Biochemist: How does the starting nanobody sit on its target, the alpha subunit of translation initiation factor 2 from Pyrococcus abyssi?

Target: AREYPEEGEFVVATVKRIHNYGAFLELDEYPGKEAFMHISEVASTWVRNIRDYLKEGQKVVAKVIRVDPRKGHIDLSLRRVTQQQRKAKLQEFKRAQKAENLLKLAAEKLGKDFETAWREVWVPLEEEWGEVYAAFEDAAKDGIDVLKGHVPDEWLPVLKEIIDNYVEVPTVTIDAEFEITVPKPNGVEIIKEALIRARDRANKEKDVEVKFTYLGAPRYRIDITAPDYYKAEEVLESIAEEILRVIKEAGGEATLLRKEK

Starting nanobody: QVQLQESGGGLVQAGGSLRLSCAASGDIFLQFAMGWYRQAPGKEREFVATITSGGSTYYADSVKGRFTISRDNAKNTVYLQMNSLKPEDTAVYYCAADHSGFWFGSPDEYGYWGQGTQVTVSS

Predicted complex (target, then binder):
């Protein structure tokens, strides 16, 4: 790890002291480094009272706008961080913290100190996956055996338990459209029931979520979230088969429309 | 699999008190920052109080001095003691948890939420 951040880097910092002219923050990712945020960098609008925006103890995502290692000065900005940049950095920080916390729990359960866990698990996984939490996600998705050969075998059972309980499987989402008509007085109710039944059945599967959205007659959008594209397509085909059958039996018509890629 | 279950809501007259509880499942409760948020009809969810994994507490200005957040780590439970209640405190109160253990200020930054408990303060 580097001693100082680079200009332009997004960092997580903890508000320590607040003054009328700005705030002093500690850099969570650079131990021992203090930074300053001038009041003009707190928000894009005029800031009358800095305490309306910052509270002591609060963590924020900030952009490093100046680093002077000779004087030890680091300047930060909130107003120069877009919502997208804030969300991305916060996700990165929280993923690292969650992975560390889960590894601490694993070490506790195995009767090992954290230094051992760091050396035997964290370092090898970080080197191979680039991010330890990503290794945990792969293990959640594809099974604990993806970690074999990278960490000592004695860690695998406890890591499996912790990962199964606390790490969500990464997912993908696909969408498609149906055109559905039922030329009957109660046609809308028939369509609604068919969609609800198909959605609820699919949603019983682990790590699968199906959502229908009415786009205006005769169009309905389906969104399928699943562990990978193969599973998502399998779910789509199953739902389409059910909907087409049910709607045809009711005297209607249904067609699945796919977007061209 | 983290689940949060709120309890303790209800109807109370202005000036009265209620104590909300939130029980958390799982063996990582000690690692959580826990918080309370509230949502009145037609409004966005707003911050009420938080307690970090290390025990530091923070409050919205509107409730400071009246509400107290605490945690019982042996019972995996966080509490919100609400005193001197006002009609404007009427809302659905949500328990929230974040595995990083830290407070970031925005409700969008919490990973786990309870289903909420209704608090109604009549005049």
């Amino acid at each position: 790890a580097r001693e100082y951040p680079e200009e332009g880097e997004f960092v997580v910092a903890t508000v320590k002291r607040i003054h009328n002219y700005g705030a002093f923050l500690e850099l969570d990712e650079y131990p021992g480094k203090e930074a300053f945020m001038h009041i003009s960098e707190v928000a894009s609008t005029w800031v009358r009272n800095i305490r309306d925006y910052l509270k002591e103890g609060q963590k924020v995502v900030a952009k490093v706008i100046r680093v002077d290692p000779r004087k030890g000065h680091i300047d930060l900005s909130l107003r120069r961080v877009t919502q997208q940049q804030r969300k991305a950095k916060l996700q990165e920080f929280k993923r690292a913290q969650k992975a560390e916390n889960l590894l601490k729990l694993a070490a506790e359960k195995l009767g090992k100190d954290f230094e051992t866990a760091w050396r035997e698990v964290w370092v090898p996984l970080e080197e191979e996956w680039g991010e330890v939490y990503a290794a945990f996600e792969d293990a959640a998705k594809d099974g604990i055996d993806v970690l074999k050969g990278h960490v000592p075998d004695e860690w695998l059972p406890v890591l499996k338990e912790i990962i199964d309980n606390y790490v969500e499987v990464p997912t993908v989402t696909i969408d498609a459209e149906f055109e559905i008509t039922v030329p009957k007085p109660n046609g809308v109710e028939i369509i609604k029931e068919a969609l609800i039944r198909a959605r609820d059945r699919a949603n019983k599967e682990k790590d699968v979520e199906v959502k229908f959205t009415y786009l205006g007659a005769p169009r309905y959008r389906i969104d399928i979230t699943a562990p990978d594209y193969y599973k998502a397509e399998e779910v789509l085909e199953s739902i389409a088969e059910e909907i087409l059958r049910v709607i045809k039996e009711a005297g209607g018509e249904a067609t699945l429309l796919r977007k061209e890629k | 699999q983290v689940q949060l279950q709120e309890s303790g809501g209800g109807l109370v007259q202005a000036g009265g008190s209620l104590r909300l509880s939130c029980a958390a499942s799982g063996d990582i409760f000690l690692q959580f920052a826990m918080g309370w948020y509230r949502q009145a009809p037609g409004k966005e969810r707003e911050f009420v109080a938080t307690i970090t994994s290390g025990g530091s507490t923070y409050y919205a200005d509107s409730v400071k001095g009246r509400f107290t957040i605490s945690r019982d780590n042996a019972k995996n439970t966080v509490y919100l003691q609400m005193n001197s209640l006002k009609p404007e405190d009427t809302a659905v109160y949500y328990c929230a948890a974040d595995h990083s253990g830290f407070w970031f200020g925005s409700p969008d930054e919490y990973g786990y939420w309870g289903q909420g408990t209704q608090v109604t303060v009549s005049s």

Structural biologist: All structures and binding outcomes here are predictions, not measurements. Numbering runs sequentially along each chain. The binder lies mainly against helices: CDR1 meets target N101, K109 and Y166, while CDR3 follows the lysine-rich stretch from target R86 to L102 and reaches K59 on a strand. This design is our first baseline.

Biochemist: What do the binder mutations I28W and G111R do together?

Structural biologist: I28 in CDR1 rests against target Y166, and G111 in CDR3 has no stable partner. Predicted binding is greatly reduced. The mutant cannot be placed reliably, so contacts cannot tell us which mutation is responsible.

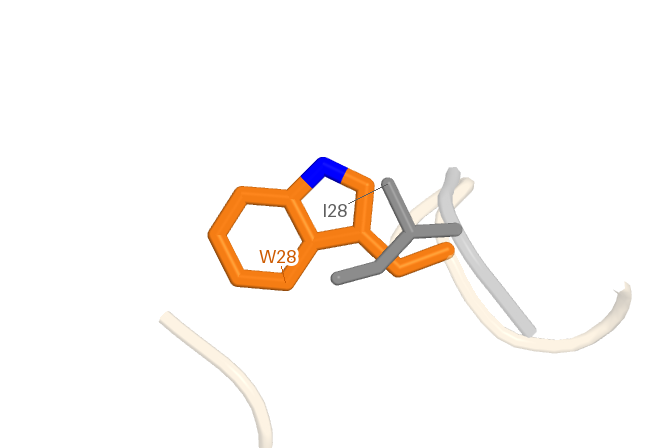
I28W is overlaid with the old side chain gray and the new one orange; target residues, blue in these close-ups, are too distant to draw here. These views use one predicted model apiece and draw its polar contacts as dashes; a bond that most other predictions lack is treated as absent in the text.

Biochemist: And I28Y with E109Y?

Structural biologist: This changes the same isoleucine and a CDR3 glutamate that forms a salt bridge with target R86 and contacts L90 and K94. The pair is computed to be strongly unfavorable. Again the placement is uncertain; lost charge pairing and added bulk are both possible causes.

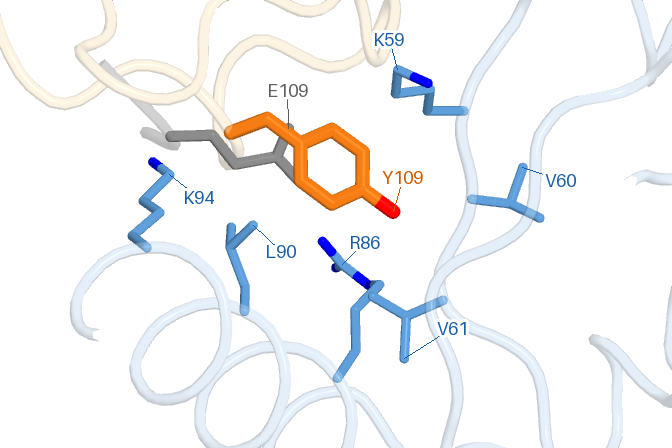
E109Y is shown with target residues including R86, L90 and K94.

Biochemist: What about H99L with G111D?

Structural biologist: H99 in CDR3 lies against target K98, N101 and L102, while G111 lacks a partner. This mutant is predicted to stabilize the complex greatly and becomes the baseline. L99 keeps the packing with K98 and L102 and a backbone hydrogen bond to N101, and D111 gains a salt bridge to K98. Leucine may suit that lysine's hydrocarbon stem while aspartate pairs with its tip, though neither can be credited alone.

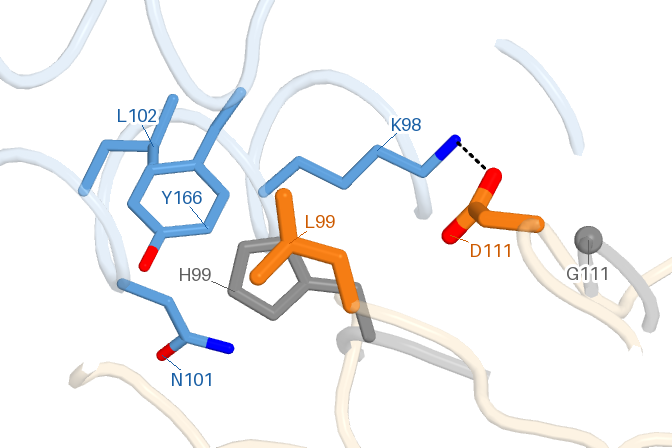
H99L and G111D are shown with target K98, N101, L102 and Y166.

Biochemist: How does Q31L fare?

Structural biologist: Q31 in CDR1 touches target N101 and hydrogen-bonds to its backbone. Predicted binding is reduced. Leucine preserves the contact but cannot make that bond, which may explain the cost.

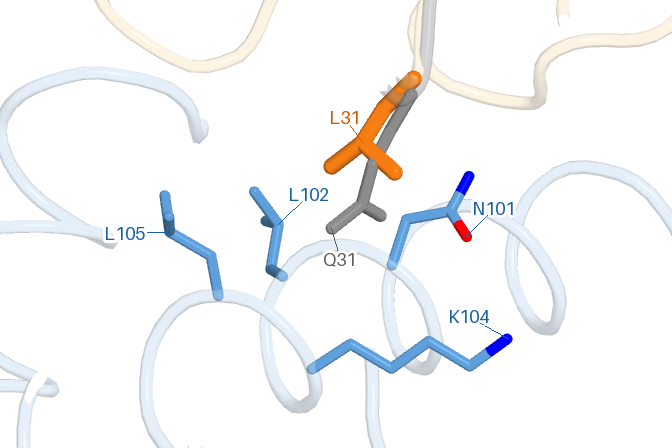
Q31L is shown with target N101, L102, K104 and L105.

Biochemist: What happens with F102W?

Structural biologist: F102 in CDR3 nestles among target K59, F93 and Q97. The mutation is predicted to destabilize the complex. Tryptophan retains only K59, suggesting that its larger ring fits poorly between strand and helix.

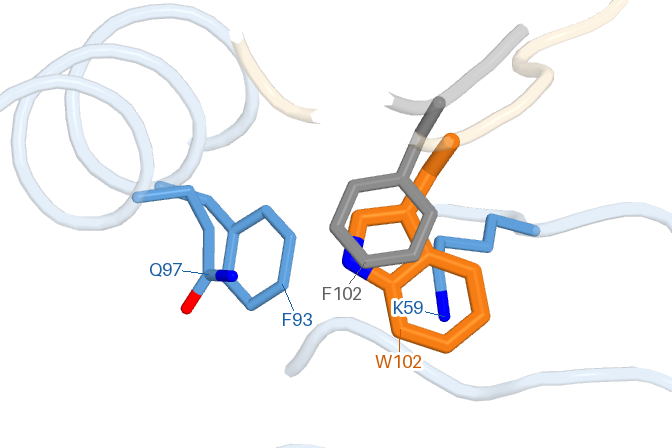
F102W is shown with target K59, F93 and Q97.

Biochemist: And D27V?

Structural biologist: D27 in CDR1 pairs with target K109 and hydrogen-bonds to Y166, although it sits near the like-charged E161. The change is computed to be highly unfavorable. Valine only grazes target N165, Y166 and E168, and the binder shifts, so the aspartate probably anchors this end.

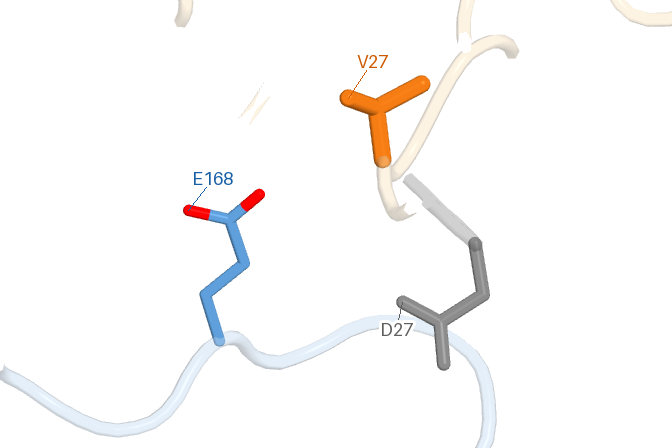
D27V is shown near target E168, with the old binder laid onto the new pose.

Biochemist: What does F102Y do?

Structural biologist: The baseline still has phenylalanine against target K59, F93 and Q97. Predicted binding is improved, and Y102 is carried forward. Tyrosine keeps those neighbors and adds a backbone hydrogen bond to target K94. That bond does not appear in every model with Y102, so it is a tentative explanation.

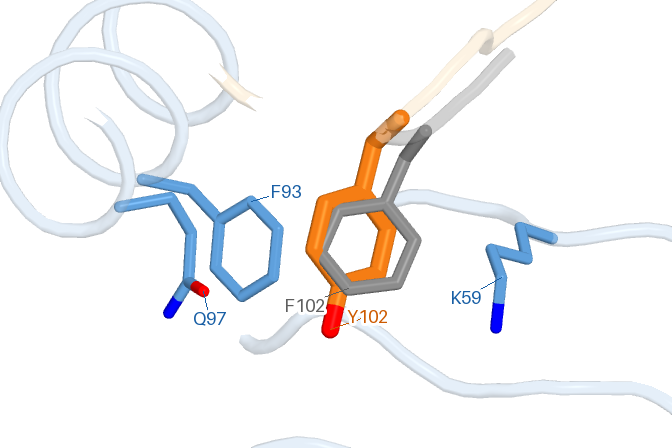
F102Y is shown with target K59, F93 and Q97.

Biochemist: How about L30H with F104I?

Structural biologist: L30 in CDR1 has no lasting contact. F104 in CDR3 sits among target V12, K59, L90, F93 and K94, with a backbone hydrogen bond to R86. The pair is predicted to destabilize the complex severely. H30 also finds no partner, and I104 keeps only K94. Losing the ring from that largely nonpolar patch is the likelier cause, though it is not isolated.

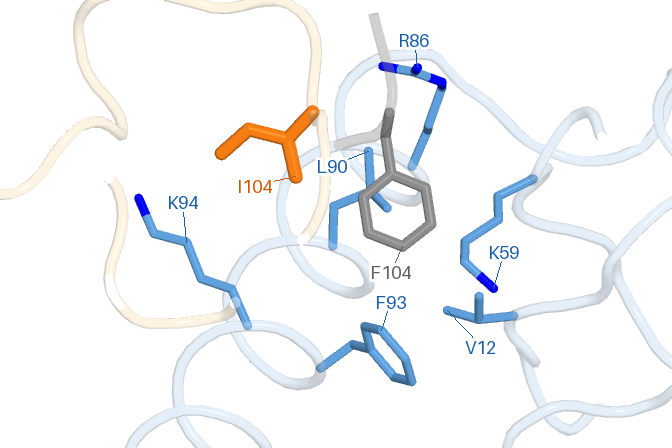
F104I is shown with target V12, K59, R86, L90, F93 and K94.

Biochemist: And Y102M with D111Y?

Structural biologist: Y102 contacts target K59, F93, K94 and Q97, and D111 pairs with target K98. Predicted binding is sharply reduced. No dependable arrangement emerges, so I can only suspect the combined loss of a ring and a salt bridge.

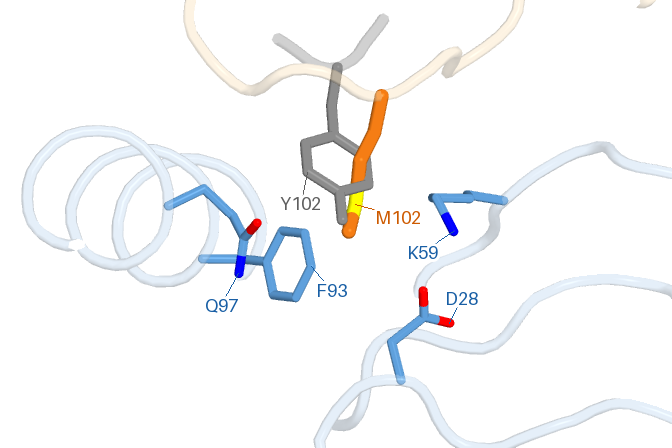
Y102M is shown with target D28, K59, F93 and Q97.

Biochemist: What comes of L30Q with S100A?

Structural biologist: L30 is unengaged, while S100 in CDR3 touches target K94 and K98 and makes a backbone hydrogen bond to N101. This mutant is computed to be unfavorable. Q30 merely brushes target E108, and A100 meets K94 and Q97 without the N101 bond. Binder F104 also loses contacts, so CDR3 may settle differently, but either mutation could contribute.

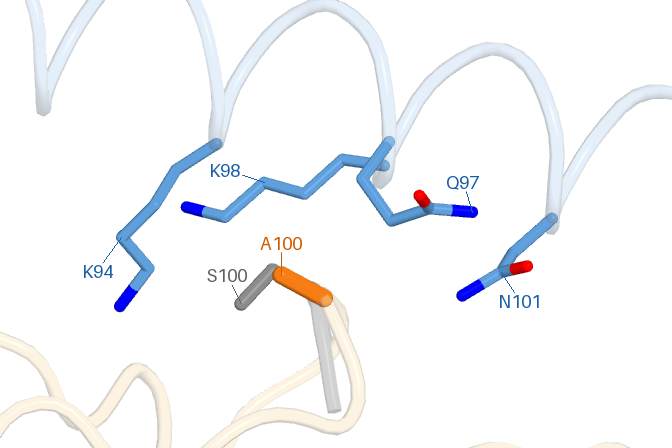
S100A is shown with target K94, Q97, K98 and N101.

Biochemist: What about L30R with Q31Y?

Structural biologist: L30 still has no partner, and Q31 leans on target N101. The pair is predicted to stabilize the complex and joins the baseline. R30 forms a salt bridge with target E108, while Y31 spans N101 and K104. Together they plausibly engage more of the helix.

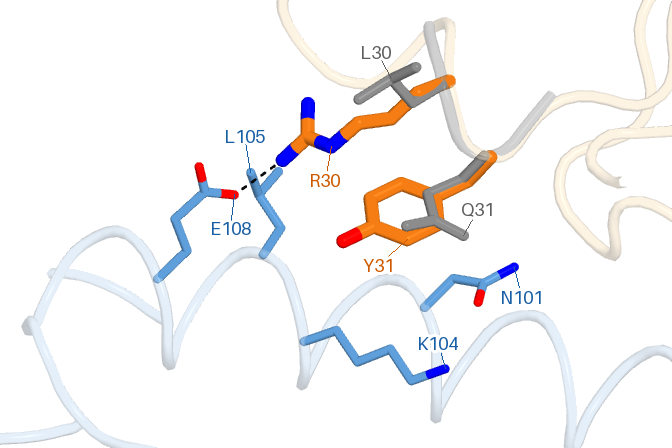
L30R and Q31Y are shown with target N101, K104, L105 and E108.

Biochemist: How does Y102L compare?

Structural biologist: The tyrosine lies against target K59, F93 and Q97. Predicted binding is slightly reduced. Leucine reaches the same residues, but binder F104 loses its contacts with target V12 and R86, so the ring may help position its neighbor.

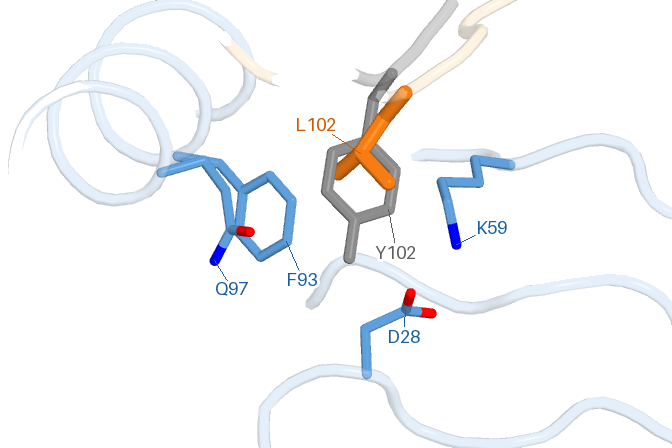
Y102L is shown with target D28, K59, F93 and Q97.

Biochemist: And Y31Q, keeping R30?

Structural biologist: Y31 touches target N101 and K104. Predicted binding is essentially unchanged, and the baseline keeps tyrosine. Q31 contacts only N101, so the ring seems dispensable, which points to R30 for the earlier gain. Yet R30 loses its salt bridge to target E108 here, so the contacts do not fully explain the result.

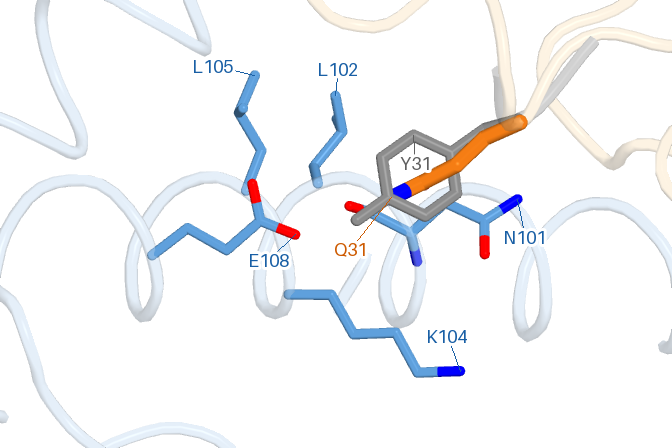
Y31Q is shown with target N101, L102, K104, L105 and E108.

Biochemist: What does E109D do?

Structural biologist: In this baseline, binder E109 forms its salt bridge with target K94. The mutation is computed to be unfavorable. Aspartate keeps the bridge and adds packing and a backbone hydrogen bond with K94, while binder F104 loses target V12. The shorter side chain might tug the loop, but the cause is unclear.

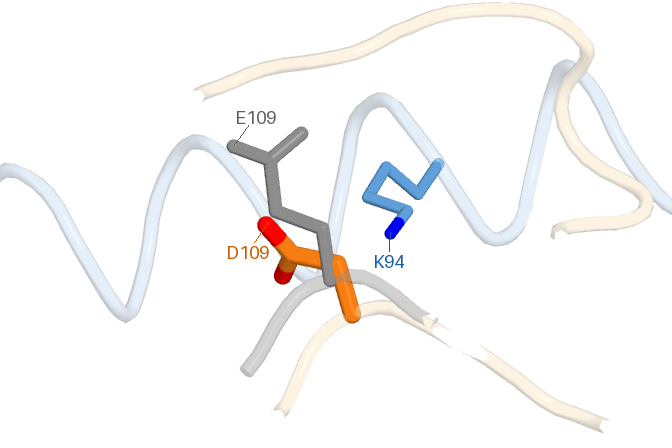
E109D is shown with target K94.

Biochemist: Which design ranks highest overall?

Structural biologist: The one carrying L30R, Q31Y, H99L, F102Y and G111D. Its interface is modelled with confidence, and predicted binding is greatly improved over the start.

Its sequence is: QVQLQESGGGLVQAGGSLRLSCAASGDIFRYFAMGWYRQAPGKEREFVATITSGGSTYYADSVKGRFTISRDNAKNTVYLQMNSLKPEDTAVYYCAADLSGYWFGSPDEYDYWGQGTQVTVSS

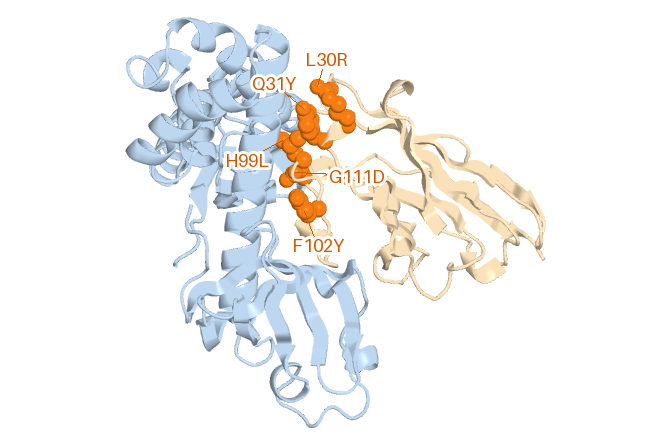
The final complex is shown with the target pale blue, the binder pale orange and side chains that differ from the start as orange spheres.

Biochemist: So what does this target want from a binder?

Structural biologist: The predictions favor acidic side chains facing its lysines: binder D27 at target K109, D98 and E109 at K94, and D111 at K98. They also favor fitted packing, with binder I28 against target L105 and Y166, L99 against K98 and L102, and F104 in the patch around L90 and F93. Binder position 102 does best with tyrosine, with leucine close behind. Arginine suits binder position 30, and beside it either tyrosine or glutamine serves at 31.

On the binder, the predictions argue against valine at 27, leucine at 31, tryptophan at 102 and a shortened acid at 109. Large rings at 28, alanine at 100, isoleucine at 104 and nonacidic replacements at 109 or 111 also look risky, though that evidence comes only from paired mutations.